The target is a bacterial stress-response A/B barrel domain-containing protein, and the sequence shown may be just one domain of it. The binding site combines a helical surface with a neighbouring strand and loops, mixing hydrophobic patches with charged side chains.

Target sequence: MLDHYVMFKLKAEYKKDLGEIVKQLKQLQKDVPAIKYSEVLVDQLHGPNSFDVMFHIRVANKETFKKDYMLHPKHIPVQKYIEARVCGIADIDVES

Starting nanobody: QVQLQESGGGLVQPGGSLRLSCAASGSISSLNDMGWYRQAPGKQREPVAISFWNVGAVYAEPVKGRFTISRDNAQNKVYLQMNSLKPEDTAVYYCWLFELFSGDESWGQGTQVTVSS

Structure prediction before any mutation:
Amino acid sequence: MLDHYVMFKLKAEYKKDLGEIVKQLKQLQKDVPAIKYSEVLVDQLHGPNSFDVMFHIRVANKETFKKDYMLHPKHIPVQKYIEARVCGIADIDVES
Amino acid sequence: QVQLQESGGGLVQPGGSLRLSCAASGSISSLNDMGWYRQAPGKQREPVAISFWNVGAVYAEPVKGRFTISRDNAQNKVYLQMNSLKPEDTAVYYCWLFELFSGDESWGQGTQVTVSS
């Protein structure tokens, strides 16, 4: 299994769009069959080092992640929407 | 304003090879995705091969093992080596660039690839 964790920090002018971002991230579970499990976590403490949202997905392996998630026609629009609205992004990928 | 210029398209026999090139000019964010889409007659434009900033090269299933994307980050160029070409690869191939954070998306004008005997 591959676990992909990504965190986003929104630009100040787009913080109001957090709800729509969460909605689109949750919709990916329904739209991308390769996703075995997903969760969306929203930051609650809002510290100077805090990101705003974390997205976690679990897929079968690295090849499934690249082939069936990254290029999926439902994923690409979500990626573009979010990446236009953030000032920070971090990820970690763990295969087990 | 980023401008993308493709080159290297043409007519080739089945089993042949072509190498597409794309040069990006203008002011470009260092963090970007760059790659190739294609559009066959009567079909929607689809991704072929993209070099993502975080995971590198990713290929659509129909071209995997036959096409290779490579990238020159210093000059903001991307290449598509297309081997073992088939008639179904016939399409207009578009260079594509997406700049993270700004969200700016750019498309080339396209280069025709025709695979025919």

Numbering runs sequentially along each chain and follows no antibody scheme. All structures here are computed, and every verdict on binding is a prediction from a modelled interface, not a measurement.

The nanobody's CDR2 loop rests on target M70 and L71, while CDR3 runs past target K80 and E83 to the strand around C87. Every edit is in the nanobody, and each mutant is built on and compared with the reference, the best design so far.

## Mutant 1

Nanobody F52 rests on target M70, L71 and Q79, L100 lies against target E83, and G103 grazes target A84. What do F52->Y, L100->I and G103->V do?

The modelled interaction gets much weaker, and no reliable pose emerges. A hydroxyl near hydrophobic residues or added branching in CDR3 could be responsible.

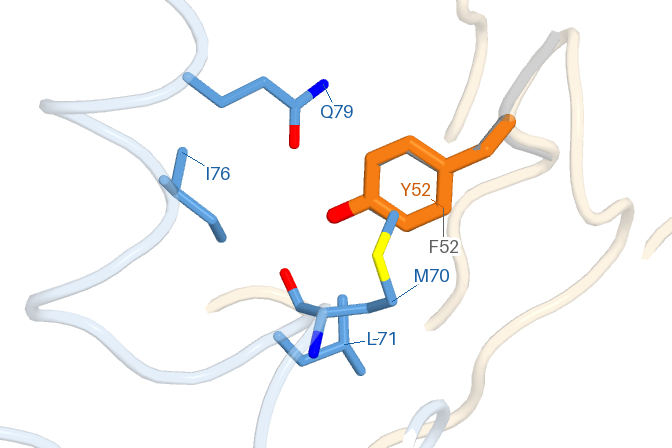
F52->Y overlaid on the reference pose near target M70, L71, I76 and Q79, with the old side chain gray, the new one orange and the target blue. Only one of the repeated predictions is pictured each time, with dashes for its possible hydrogen bonds; the text follows the consensus of the predictions, so the two can differ.

## Mutant 2

How does CDR2 take I50->F, F52->W, V58->I and Y59->P? All four old residues touch target L71, Y59 only lightly, and V58 also meets target K66.

This mutant is predicted to bind far more weakly, with no trustworthy placement. Three enlarged side chains may crowd one patch, and proline may distort the backbone.

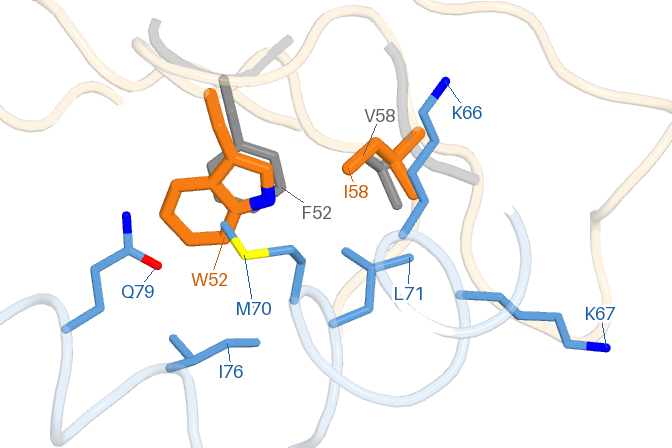
F52->W and V58->I near target K66, M70, L71 and Q79.

## Mutant 3

Nanobody L100 contacts target E83, G103 skims target A84, and E105 forms a salt bridge with target K80. What follows from L100->A, G103->A and E105->G?

Predicted binding drops sharply, leaving the pose uncertain. Shortening L100 and removing E105's charge plausibly costs CDR3 two supports at once.

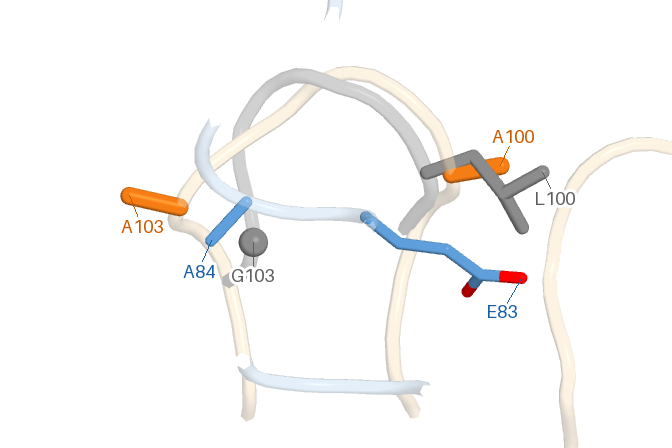
L100->A and G103->A beside target E83 and A84.

## Mutant 4

Nanobody F101 lies on target V86, C87 and I89, its backbone hydrogen-bonded to target K11 and E83. I50 meets target L71, L100 meets target E83, and S102 brushes target K11 and A84. How do I50->V, L100->F, F101->K and S102->F fare?

They are predicted to diminish binding greatly, and no dependable complex forms. Lysine may be a poor substitute for a ring on that hydrophobic strand.

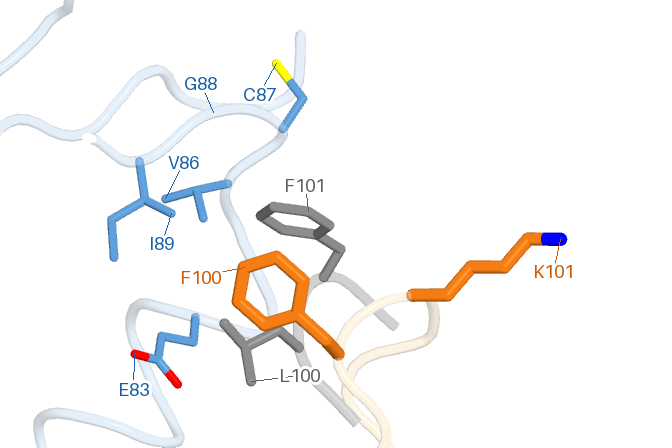
F101->K and L100->F overlaid on the reference pose near target E83, V86, C87 and I89.

## Mutant 5

What about V58->E, F98->Y and S102->F? Nanobody V58 sits against target K66 and L71, F98 against target K80, and S102 just reaches target K11 and A84.

The modelled interaction is much weaker, and its geometry is unresolved. Glutamate might pair with target K66, but it also brings charge beside a leucine, which could be costly.

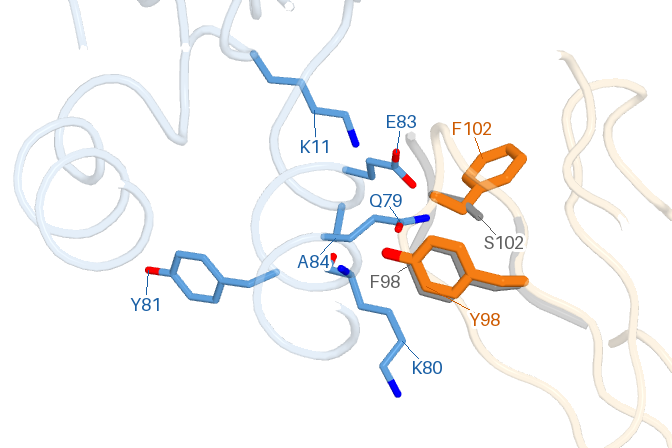
F98->Y and S102->F overlaid on the reference pose near target K11, K80, E83 and A84.

## Mutant 6

Nanobody D33 hydrogen-bonds to target Q79 but sits near the like charge of target E83. F52 covers target M70, L71 and Q79, and F101 covers target V86, C87 and I89. What comes of D33->S, F52->W and F101->Y?

The mutant is predicted to bind more tightly and becomes the reference, with all three edits carried forward. S33 makes no lasting contact. W52 keeps target M70 and Q79 and trades L71 for I76, which nanobody P47 now also touches. Y101 retains both backbone hydrogen bonds and target V86 and C87, but loses I89. Relief of charge repulsion and a broader ring on the helices may both help, though no edit is tested alone.

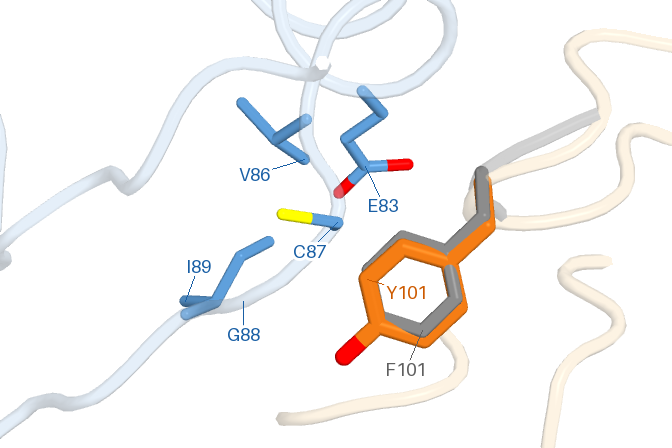
F101->Y beside target E83, V86, C87 and I89.

## Mutant 7

Nanobody V55, F98 and L100 lean on target M70, K80 and E83, respectively. Where do V55->M, F98->I and L100->Y lead?

Binding is predicted to be far weaker, with no convincing pose. Removing one ring from CDR3 and adding another may spoil its fit against the helix.

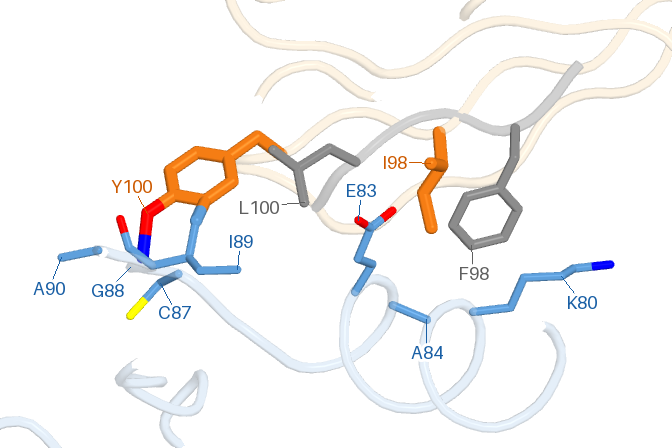
L100->Y and F98->I near target K80, E83, C87 and I89.

## Mutant 8

Nanobody W52 spans target M70, I76 and Q79, F98 rests on target K80, and S102 grazes target K11. What happens with W52->F, F98->I and S102->A?

The modelled interaction gets much weaker. F52 returns to target L71 and gives up I76, I98 still meets target K80, and A102 has no steady partner. Smaller side chains probably cover less surface, though these modest contact changes do not fully explain the drop.

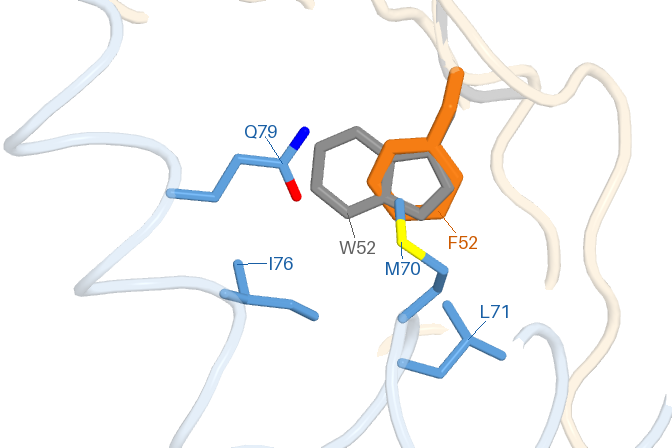
W52->F among target M70, L71, I76 and Q79.

## Mutant 9

How does CDR3 respond to F98->L, Y101->K, S102->I and G103->S? F98 contacts target K80, Y101 holds target K11, E83, V86 and C87, and S102 and G103 skim target K11 and A84, respectively.

These edits are predicted to diminish binding substantially, and the pose shifts. K101 and I102 make no stable contacts, L98 moves to target E83, and S103 hydrogen-bonds to target Y14 and the backbone of A84. Elsewhere, nanobody S33 and N54 gain hydrogen bonds and V55 reaches target F65, but nanobody E61 loses its salt bridge to target K67. The new contacts apparently cannot replace those lost.

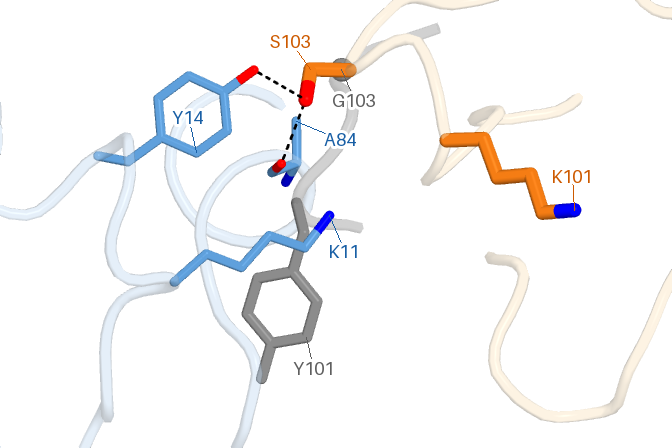
Y101->K and G103->S near target K11, Y14 and A84, with the old nanobody overlaid on the new pose.

## Mutant 10

Nanobody S29 has no steady partner, N54 brushes target M70, Q79 and D91, V55 rests on target M70, and A57 grazes target K66. What do S29->T, N54->S, V55->I and A57->P bring?

The modelled interaction gets stronger, so all four edits pass into a new reference. I55 touches target F65 as well as M70, S54 only skims target M70, and T29 and P57 make no lasting contact. Isoleucine's extra carbon may fill the hydrophobic patch better, and proline may steady the loop, but their effects cannot be separated.

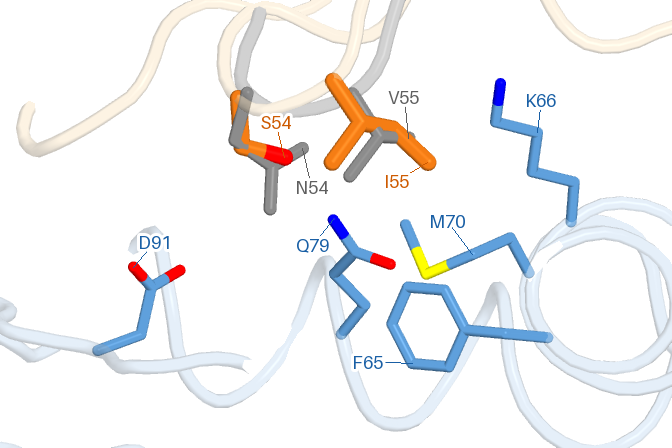
V55->I and N54->S near target F65, M70, Q79 and D91.

## Mutant 11

Nanobody F98 now contacts target K80 and E83, L100 also meets E83, and Y101 lies on target V86 and C87. What is the effect of F98->H, L100->D and Y101->F?

Much weaker binding is predicted, without a credible pose. Aspartate beside target E83 would bring like charges together, making it a reasonable suspect.

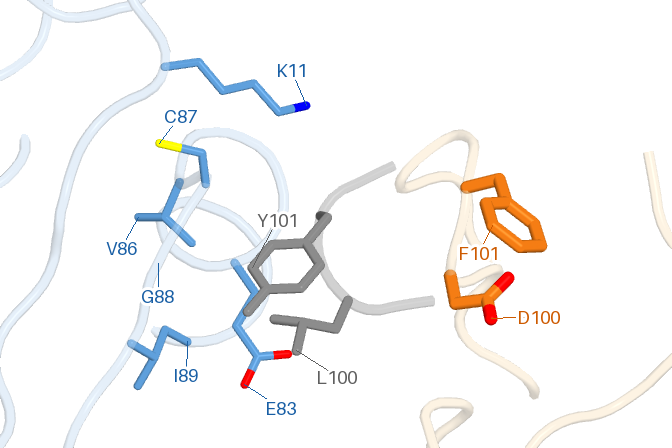
Y101->F and L100->D overlaid on the reference pose near target K11, E83, V86 and C87.

## Mutant 12

What if I50->L and Y59->L are combined with F98->D and Y101->S? The first two positions touch target L71, Y59 faintly, while F98 covers target K80 and E83, and Y101 covers target V86 and C87.

Predicted binding falls steeply, and the nanobody finds no clear placement. Losing both CDR3 rings likely strips away much of the loop's packing.

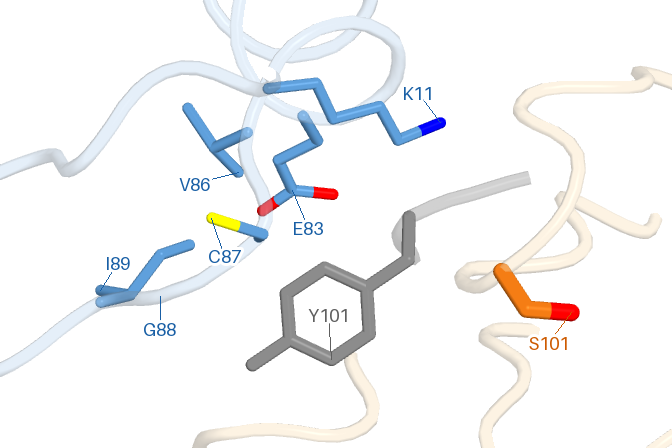
Y101->S overlaid on the reference pose near target K11, E83, V86 and C87.

## Mutant 13

Nanobody I50 and, lightly, Y59 meet target L71, S54 skims target M70, and Y101 rests on target V86 and C87. How do I50->L, S54->I, Y59->R and Y101->V turn out?

The mutant is predicted to bind far more weakly, and its pose is unreliable. Valine is hydrophobic but may be too short to stand in for a ring.

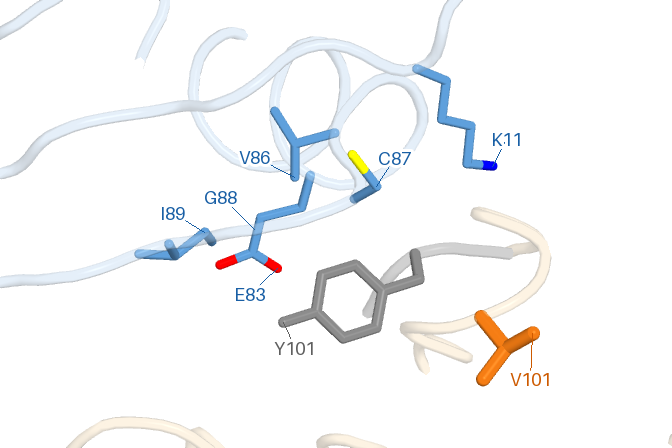
Y101->V overlaid on the reference pose near target K11, E83, V86 and C87.

## Mutant 14

Nanobody I50 contacts target L71, I55 target F65 and M70, and L100 target E83, while E105 pairs with target K80. What results from I50->T, I55->P, L100->M and E105->P?

The modelled interaction weakens greatly, with no settled arrangement. Two prolines may bend the loops, while hydrophobic bulk and the charge for a salt bridge are also removed.

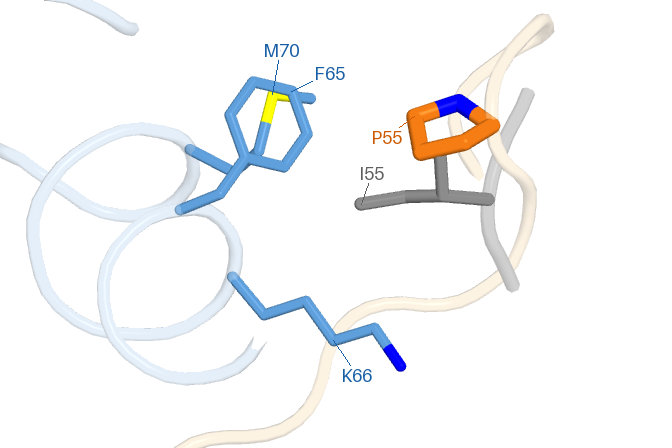
I55->P beside target F65, K66 and M70.

## Mutant 15

How does the interface take I50->L, V58->M, Y101->L and S102->W? Nanobody I50 and V58 share target L71, Y101 lies on target V86 and C87, and S102 just reaches target K11.

A large loss of binding is predicted, and the pose is in doubt. Leucine may not reproduce a flat ring's fit, and tryptophan may lack room.

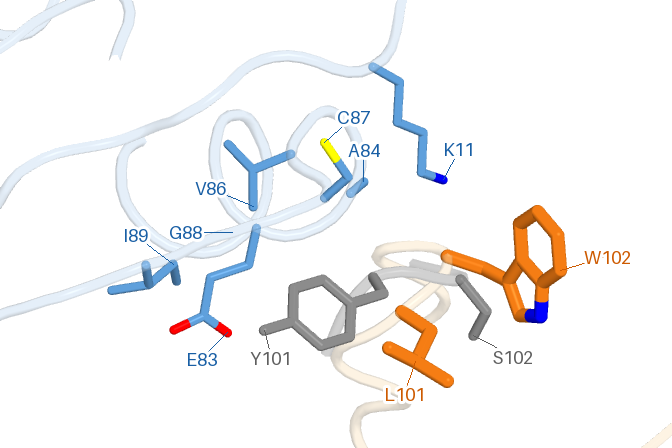
Y101->L and S102->W overlaid on the reference pose near target K11, A84, V86 and C87.

## Mutant 16

Nanobody W52 covers target M70, I76 and Q79, S54 brushes target M70, L100 meets target E83, and Y101 rests on target V86 and C87. What do W52->R, S54->R, L100->F and Y101->K do?

They are predicted to diminish binding severely, yielding no reliable complex. Three new positive charges probably suit these largely hydrophobic patches poorly.

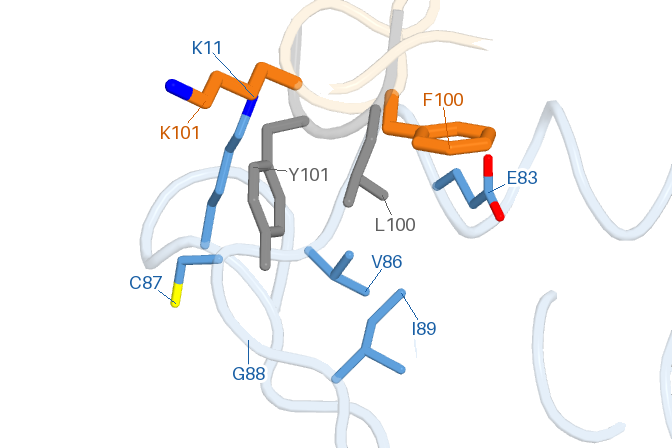
Y101->K and L100->F overlaid on the reference pose near target K11, E83, V86 and C87.

## Mutant 17

Nanobody T29 has no steady contact, W52 spans target M70, I76 and Q79, S54 skims target M70, and Y101 lies on target V86 and C87. Where do T29->A, W52->F, S54->N and Y101->F leave things?

The modelled interaction gets much weaker. F52 again exchanges target I76 for L71, N54 grazes target D91, A29 stays free, and F101 keeps all of tyrosine's contacts. As in mutant 8, losing tryptophan is a plausible cause, though unproven.

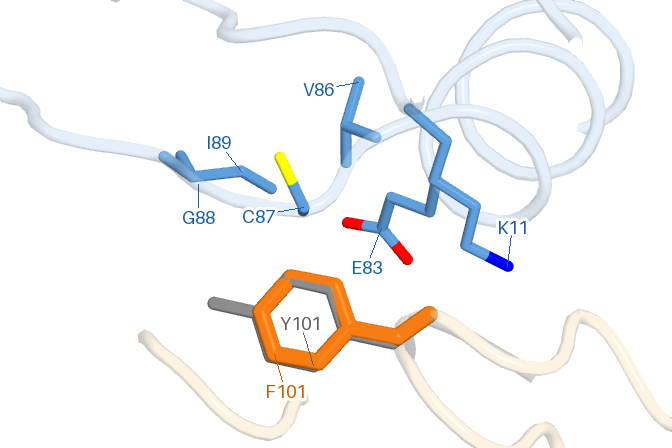
Y101->F beside target K11, E83, V86 and C87.

## The design and its target

Mutant 10 is the best overall, with a confidently modelled interface and much tighter predicted binding than the start. It carries S29->T, D33->S, F52->W, N54->S, V55->I, A57->P and F101->Y.

Final nanobody: QVQLQESGGGLVQPGGSLRLSCAASGSITSLNSMGWYRQAPGKQREPVAISWWSIGPVYAEPVKGRFTISRDNAQNKVYLQMNSLKPEDTAVYYCWLFELYSGDESWGQGTQVTVSS

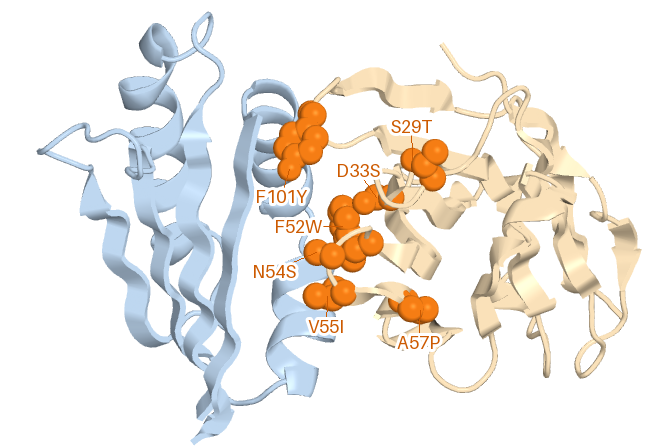
The final complex, with the target pale blue, the nanobody pale orange and side chains that differ from the start as orange spheres.

On the helices, the predictions favor hydrophobic nanobody side chains: tryptophan at 52 over target M70, I76 and Q79, isoleucine at 55 against target F65 and M70, and I50 and V58 on target L71. Toward the strand, they favor an aromatic ring at nanobody 101, covering target V86 and C87 while its backbone bonds to target K11 and E83. The best design also keeps F98, L100 and W53 around target E83, with salt bridges from nanobody E105 to target K80 and from nanobody K64 to target E63.

The predictions argue against acidic side chains near target E83, charges on the hydrophobic patches, loss of the rings at nanobody 98 and 101, and bulk at 102. Because every mutant combines several edits, these preferences remain inferences about each position.